A tyrosine on an exposed helix marks this site on a DUF4250 domain-containing protein from Clostridium, the target of a 90-residue minibinder. Every structure and outcome here reflects a computed picture of the interface, not a laboratory measurement.

Target sequence: MIIDKDQIRNMNPYILLSLVNTKLRDEFENLKDFCKTYDLKEDEIITKMKTIDYKYDSEINQFTSI

Starting binder: SKERRNIIKSLEAIESPEDALIFIQDRARTAYENGKTGFFLGILSEVLRKHPKIARMAVEVLDKYNRENEMPEYLKLAYAEVKKAFKEVQ

Predicted complex (target, then binder):
């Protein structure tokens, strides 16, 4: 699947949660590498996930519910 | 519960077949890995029966996936539930 920066920025945060967690599980070692690949800032993704009460857990490389 | 509410909100956020695949693949796999498939499938069934358009998008994308790929077990279980829910809302 081809996905770009604009699609990620416009995606509903509940759908984005599943996309990011799938990519982190399968393709990226950490959030930094994910953001670098898609030309995004970590703070942007972290802030968006916080609006639905999710935080990044670096020990498991996943966003988890607060 | 928080988890139940988040699954419901995520299902209700589906606006395309692509959204449906993104969500269902992630959550079906996660539920399967955690021994919670029944919990997820119950919520999936409940929401799809209330939202025929979402059920149609889910069937459409999973039919396509099934034609083009071998389905992992966790996705086969979700697919069966989606098909059942869709038939019931026609």
């Amino acid at each position: 699947m081809i996905i770009d920066k604009d699609q990620i920025r416009n995606m509903n945060p509940y759908i984005l949660l599943s996309l990011v967690n799938t990519k982190l599980r399968d393709e990226f070692e950490n959030l930094k590498d994910f953001c670098k690949t898609y030309d995004l800032k970590e703070d942007e993704i972290i802030t968006k996930m916080k609006t639905i009460d999710y935080k990044y857990d670096s020990e498991i490389n996943q966003f988890t519910s607060i | 519960s928080k988890e139940r509410r988040n699954i419901i909100k995520s299902l209700e956020a589906i606006e395309s077949p692509e959204d449906a695949l993104i969500f269902i693949q992630d959550r079906a796999r996660t539920a399967y890995e955690n021994g919670k498939t029944g919990f997820f499938l119950g919520i999936l069934s409940e929401v799809l029966r209330k939202h025929p358009k979402i059920a149609r998008m889910a069937v459409e994308v999973l039919d396509k996936y099934n034609r083009e790929n071998e389905m992992p077990e966790y996705l086969k279980l979700a697919y069966a539930e989606v098909k059942k829910a869709f038939k019931e809302v026609q």

That tyrosine is target Y14, and N6, K9 and S10 of the binder's first helix rest against it. The binder's second helix covers hydrophobic target I15 and L19, along with polar S18 and R25.

## Round 1: Positions 9, 13 and 27

Should K9F with A13F and R27S be considered a gain-of-binding variant?

Result: No, it is predicted to lose a great deal of binding. Beforehand, binder K9 lies against target Y14, A13 against target N12 and I15, and R27, on helix 2, only grazes the target. The variant has no reliable bound structure. Two new rings may crowd helix 1, but no single substitution can be blamed.

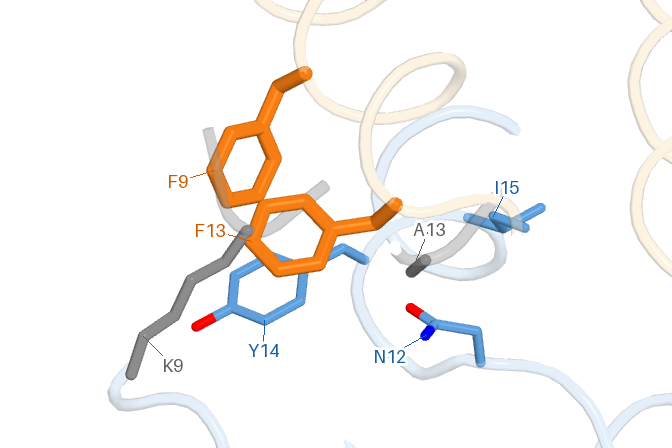
A13F and K9F, with old side chains in gray, new ones in orange, and target N12, Y14 and I15 in blue. Only one of the repeated predictions is pictured each time, with dashes for its possible hydrogen bonds; the text follows the consensus of the predictions, so the two can differ.

## Round 2: Positions 6 and 10

What is the verdict on N6R with S10I?

Result: Strongly detrimental, by prediction. On helix 1, binder N6 packs against target Y14 and Y54 and hydrogen-bonds to Y54, whereas R6 only brushes target Y54 and S65. I10 still meets target Y14, but binder A13 leaves target N12 and I15, and binder F23 picks up I15. This suggests a shifted helix, which either substitution could cause.

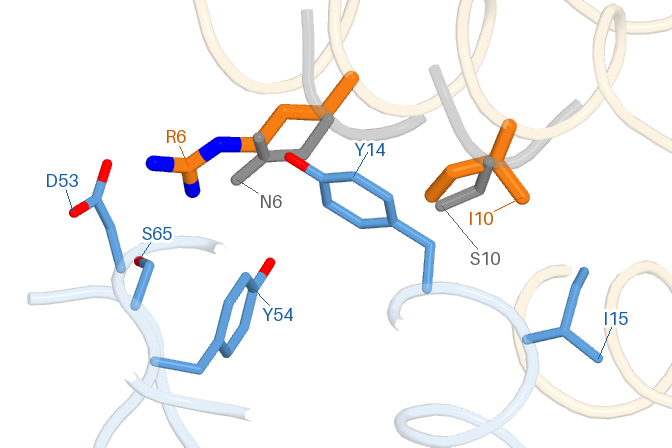
N6R and S10I beside target Y14, I15, Y54 and S65.

## Round 3: Position 22

Is I22L likely to gain or lose affinity for the target?

Result: It is expected to lose affinity by a wide margin. Binder I22, on helix 2, contacts target M1, I15, S18 and L19, while leucine keeps only L19. Binder E18 gains contact with M1, and binder N6 loses its hydrogen bond to target Y54. Leucine is just as large but branches farther from the backbone, so this patch appears sensitive to shape.

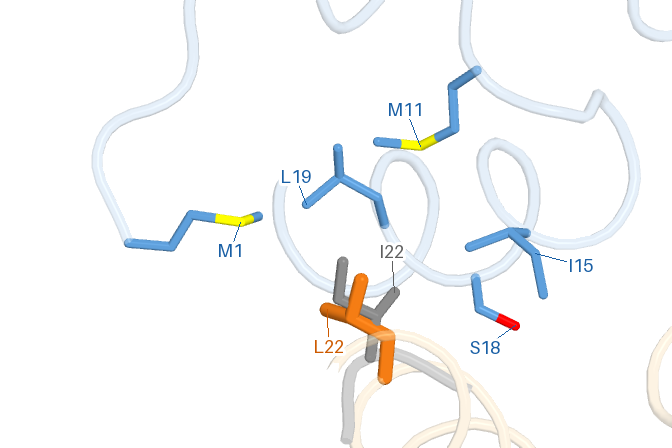
I22L among target M1, M11, I15, S18 and L19.

## Round 4: Positions 10 and 43

Does S10I with I43V make a stronger binder?

Result: No, it is modelled as far weaker. Binder S10 originally sits against target Y14, while I43, on helix 3, has no lasting target contact. The variant cannot be placed on the target with confidence. Its location makes S10I the likelier cause, though this pair cannot establish that.

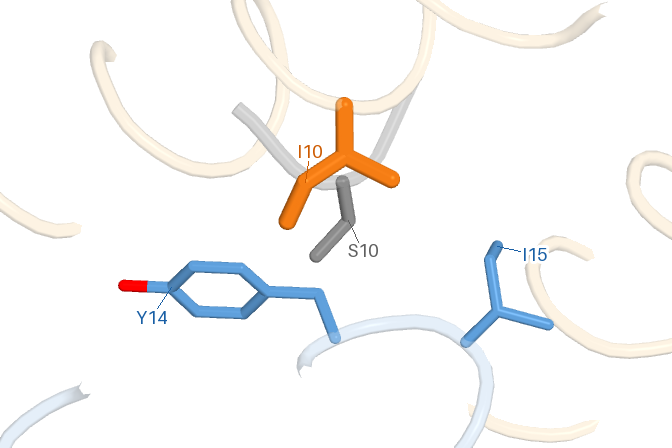
S10I next to target Y14 and I15.

## Round 5: Position 20

Does A20V hurt binding to the target?

Result: Yes, predicted binding suffers badly. Neither alanine nor valine at this helix 2 position makes steady contact with the target, so the contacts do not explain the loss. Extra bulk might disturb the binder's own packing.

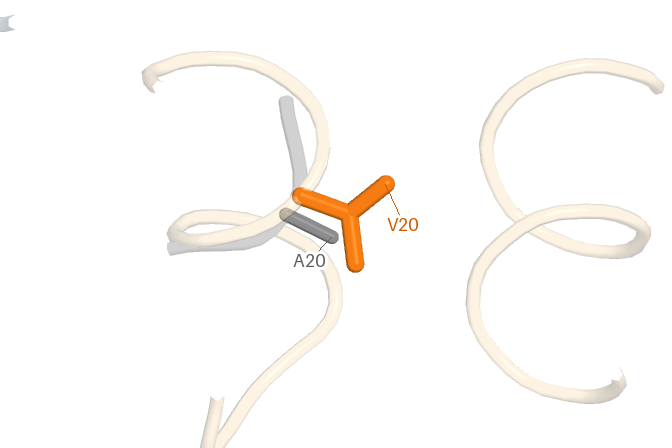
A20V, with no target residue near enough to be drawn.

## Round 6: Positions 6, 47 and 55

Could N6R with V47F and A55V weaken the interaction?

Result: Unlikely; the combination is predicted to strengthen it, and all three substitutions enter the best design so far. Binder R6 gives up asparagine's contact with target Y14 and hydrogen bond to Y54, instead laying its longer side chain against target Y54 and S65. Positions 47 and 55, on helices 3 and 4, have no steady target contact before or after. Larger hydrophobic residues there may firm up the fold, but the credit cannot be divided.

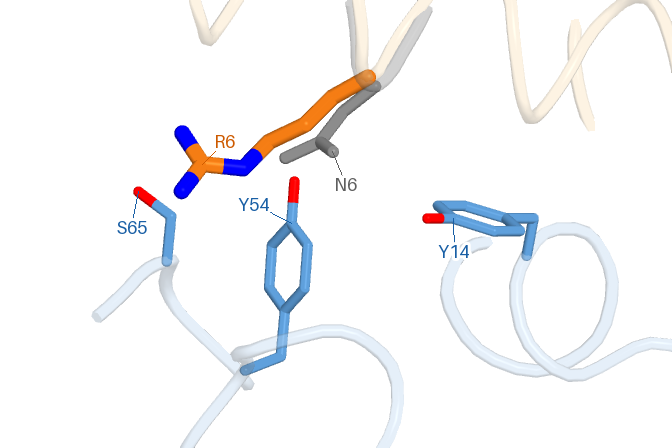
N6R with target Y14, Y54 and S65.

## Round 7: Position 10

Should S10I alone be considered a gain-of-binding variant?

Result: No, computed binding falls sharply. In the best design so far, binder S10 just skims target Y14 and I15; with isoleucine, no dependable complex emerges. This isolates the substitution shared by rounds 2 and 4, and suggests that helix 1 runs too close to the target here for a bulky side chain.

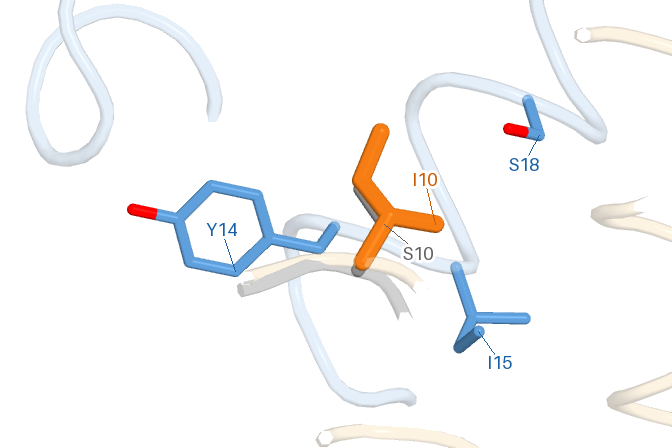
S10I near target Y14, I15 and S18.

## Round 8: Positions 13, 14 and 26

What is the verdict on A13I with I14Y and D26Q?

Result: Highly detrimental to predicted binding. Beforehand, binder A13 fits against target N12 and I15, and loop residue I14 grazes I15. Binder D26, on helix 2, hydrogen-bonds to target S18 and forms a salt bridge with target R25. The variant's placement is uncertain. Crowding near I15 and removal of the negative charge are both plausible causes.

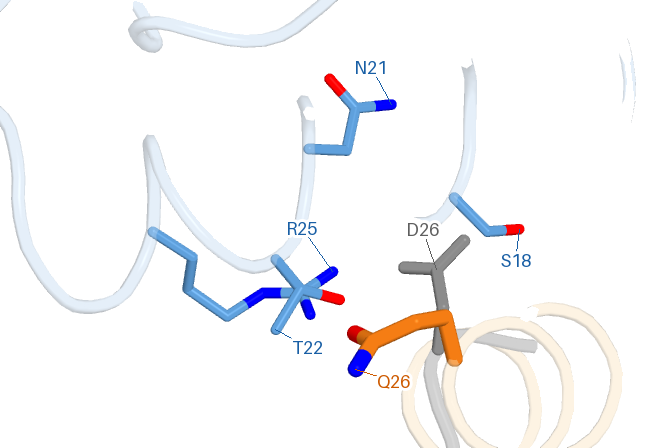
D26Q, laid onto the earlier design's pose, with target S18, N21, T22 and R25.

## Round 9: Positions 6 and 10

Is R6Y with S10R likely to gain or lose affinity?

Result: A large loss of affinity is predicted. Binder R6 rests on target Y54 and S65, and S10 lightly touches target Y14 and I15, but the variant yields no trustworthy pose for comparison. Arginine may be too big for position 10, and a rigid ring may substitute poorly for flexible R6. The two effects cannot be separated.

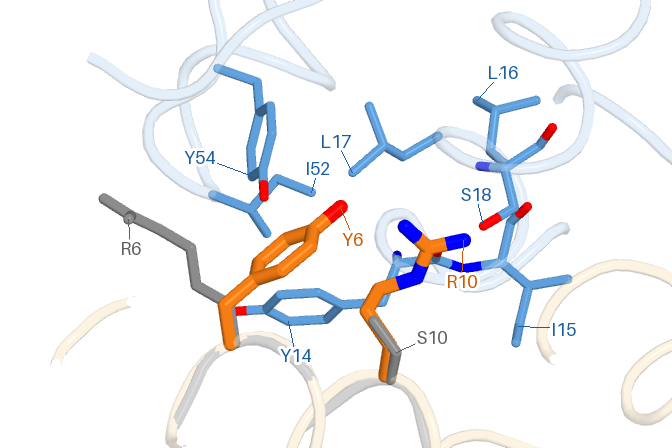
R6Y and S10R, superimposed on the earlier design's pose, near target Y14, I15, L17, S18 and Y54.

## Round 10: Positions 14 and 22

Does I14M with I22F make a stronger binder?

Result: No, it is predicted to be much weaker. Binder I14 only brushes target I15, whereas I22 nestles against target I15, S18 and L19. No convincing bound arrangement is found for the variant. A poorly fitting ring would agree with the shape sensitivity suggested by I22L, although I14M may contribute.

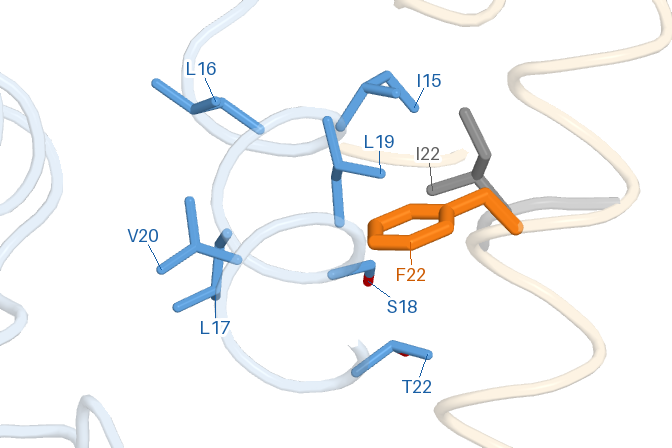
I22F, overlaid on the earlier design's pose, with target I15, S18, L19 and T22.

## Round 11: Position 23

Does F23Y hurt binding to the target?

Result: Yes, modelled binding suffers. On helix 2, both phenylalanine and tyrosine make only glancing contact with target I15 and S18, leaving the decline unexplained. One possibility is that the added hydroxyl lacks a hydrogen-bond partner.

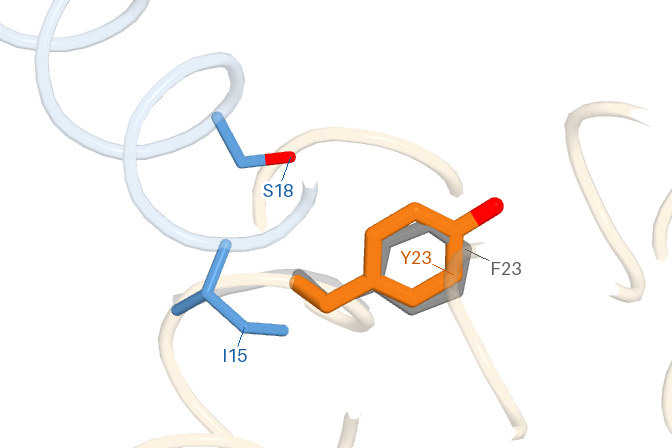
F23Y beside target I15 and S18.

## Round 12: Position 26

Could D26F weaken the interaction?

Result: Yes, it is expected to weaken it greatly. The binder's new ring lies against target S18, N21 and T22, but loses aspartate's hydrogen bond to S18 and salt bridge with R25. Binder R6 also loses contact with target S65. Hydrophobic packing seems a poor exchange for a charged group on this polar stretch.

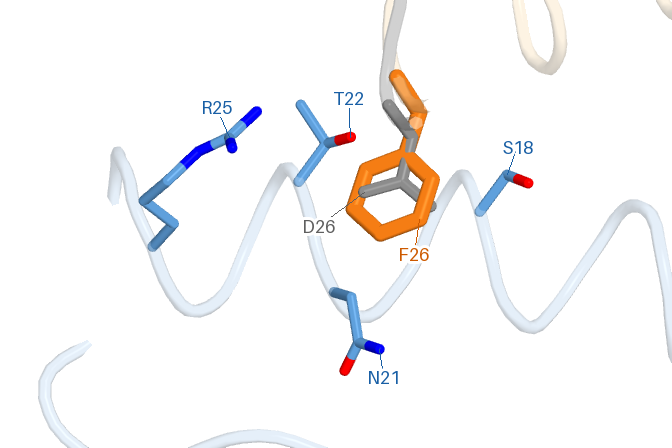
D26F with target S18, N21, T22 and R25.

## Round 13: Position 10

Should S10T be considered a gain-of-binding variant?

Result: No, it loses predicted binding. Threonine presses against target Y14 and I15, which serine only skims, while binder R6 comes away from target S65. The hydroxyl is retained, so the added methyl is the likely problem, perhaps nudging helix 1 outward. Closer contact at one position need not improve the whole interface.

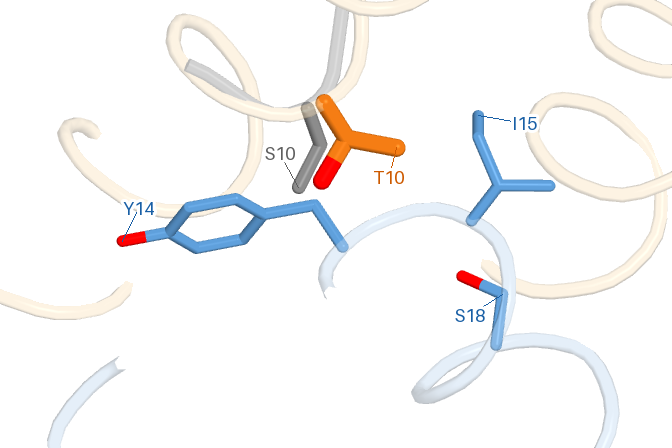
S10T facing target Y14, I15 and S18.

## Round 14: Positions 16 and 27

What is the verdict on S16N with R27E?

Result: Beneficial, by prediction, and both join the best design so far. Binder R27 only grazes target S18 and Y54, but E27 sits against S18 and hydrogen-bonds to it. Binder D26 loses its own bond to S18 and meets target T22, while binder I22 also leaves S18. Binder R6 trades target S65 for Y14 and L17. Loop position 16 has no steady target contact either way, so the carboxylate, a good partner for a serine hydroxyl, is a plausible explanation, though it is not tested alone.

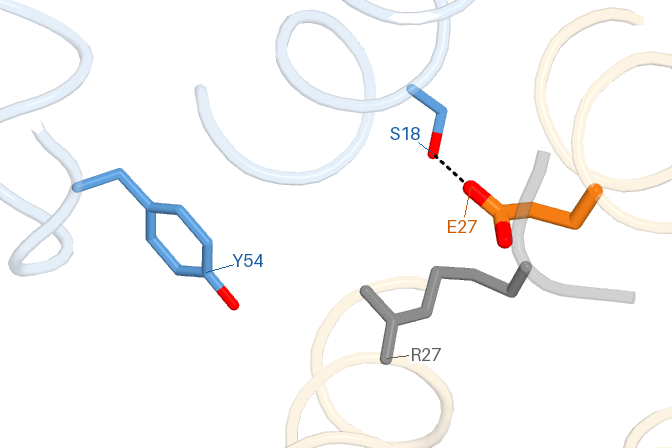
R27E with target S18 and Y54.

## Round 15: Positions 4 and 10

Is R4E with S10I likely to gain or lose affinity?

Result: Predicted affinity drops steeply. On helix 1, binder R4 has no lasting target contact, and S10 still skims target Y14 and I15. The variant has no reliable placement. This matches the earlier S10I variants, leaving the effect of the charge reversal unknown.

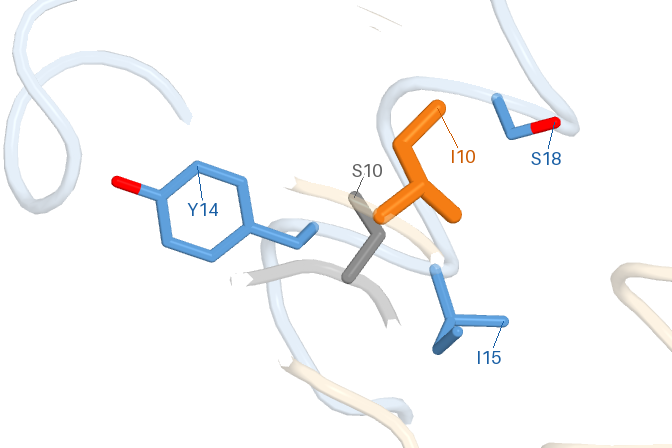
S10I alongside target Y14, I15 and S18.

## Round 16: Position 30

Is the T30L variant a stronger binder?

Result: Yes, it is predicted to be stronger and becomes the best design so far. On helix 2, threonine's hydrogen bond to target R25 gives way to leucine packing against that residue. Binder E18 and D26 gain hydrogen bonds to target Q7 and T22, respectively, while binder E33 loses a salt bridge with R25. Arginine has a hydrocarbon stem beneath its charged tip, which may be why leucine suits it.

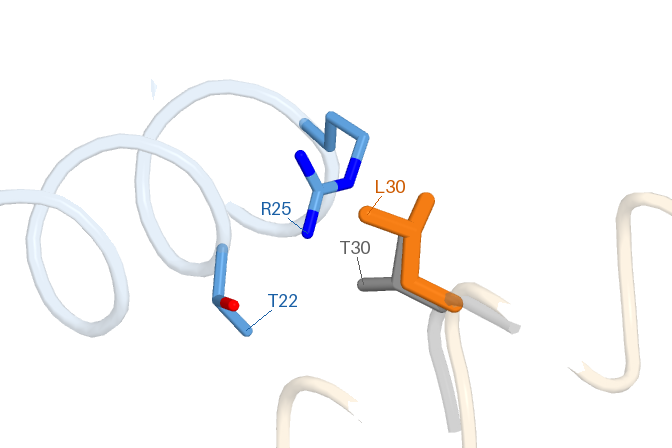
T30L beside target T22 and R25.

## The overall best design

The best design carries N6R, S16N, R27E, T30L, V47F and A55V. It is predicted to bind far better than the starting binder, with a confidently modelled interface.

Final sequence: SKERRRIIKSLEAIENPEDALIFIQDEARLAYENGKTGFFLGILSEFLRKHPKIVRMAVEVLDKYNRENEMPEYLKLAYAEVKKAFKEVQ

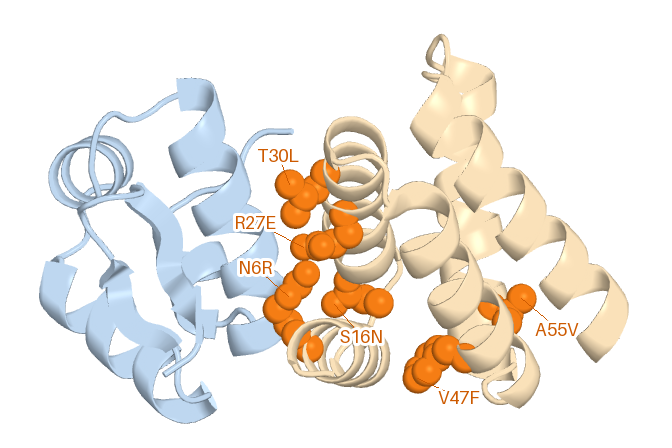
The whole final complex, with the target in pale blue, the binder in pale orange, and side chains that differ from the start as orange spheres.

## What this target wants

On binder helix 1, the predictions favor long side chains around the target's tyrosines: R6 against Y14, L17 and Y54, and K9 against Y14. Small residues follow, with serine at 10 and alanine at 13, the latter against target N12 and I15.

On helix 2, they favor isoleucine at 22 for the hydrophobic patch of target M1, I15 and L19, and leucine at 30 against target R25. Binder D19 also rests on I15. Acidic binder residues E18, D26 and E27 hydrogen-bond to target Q7, T22 and S18, respectively, and binder R29 pairs with the target's own D26. Support for R6 and E27, as for N16, F47 and V55, comes only from combined substitutions, and positions 18, 19 and 29 are never varied.

The predictions argue against enlarging binder S10, even to threonine, reshaping I22, or replacing binder D26 with a hydrophobic ring. They also disfavor A20V and F23Y, a reminder that modest changes can matter at positions with little or no target contact.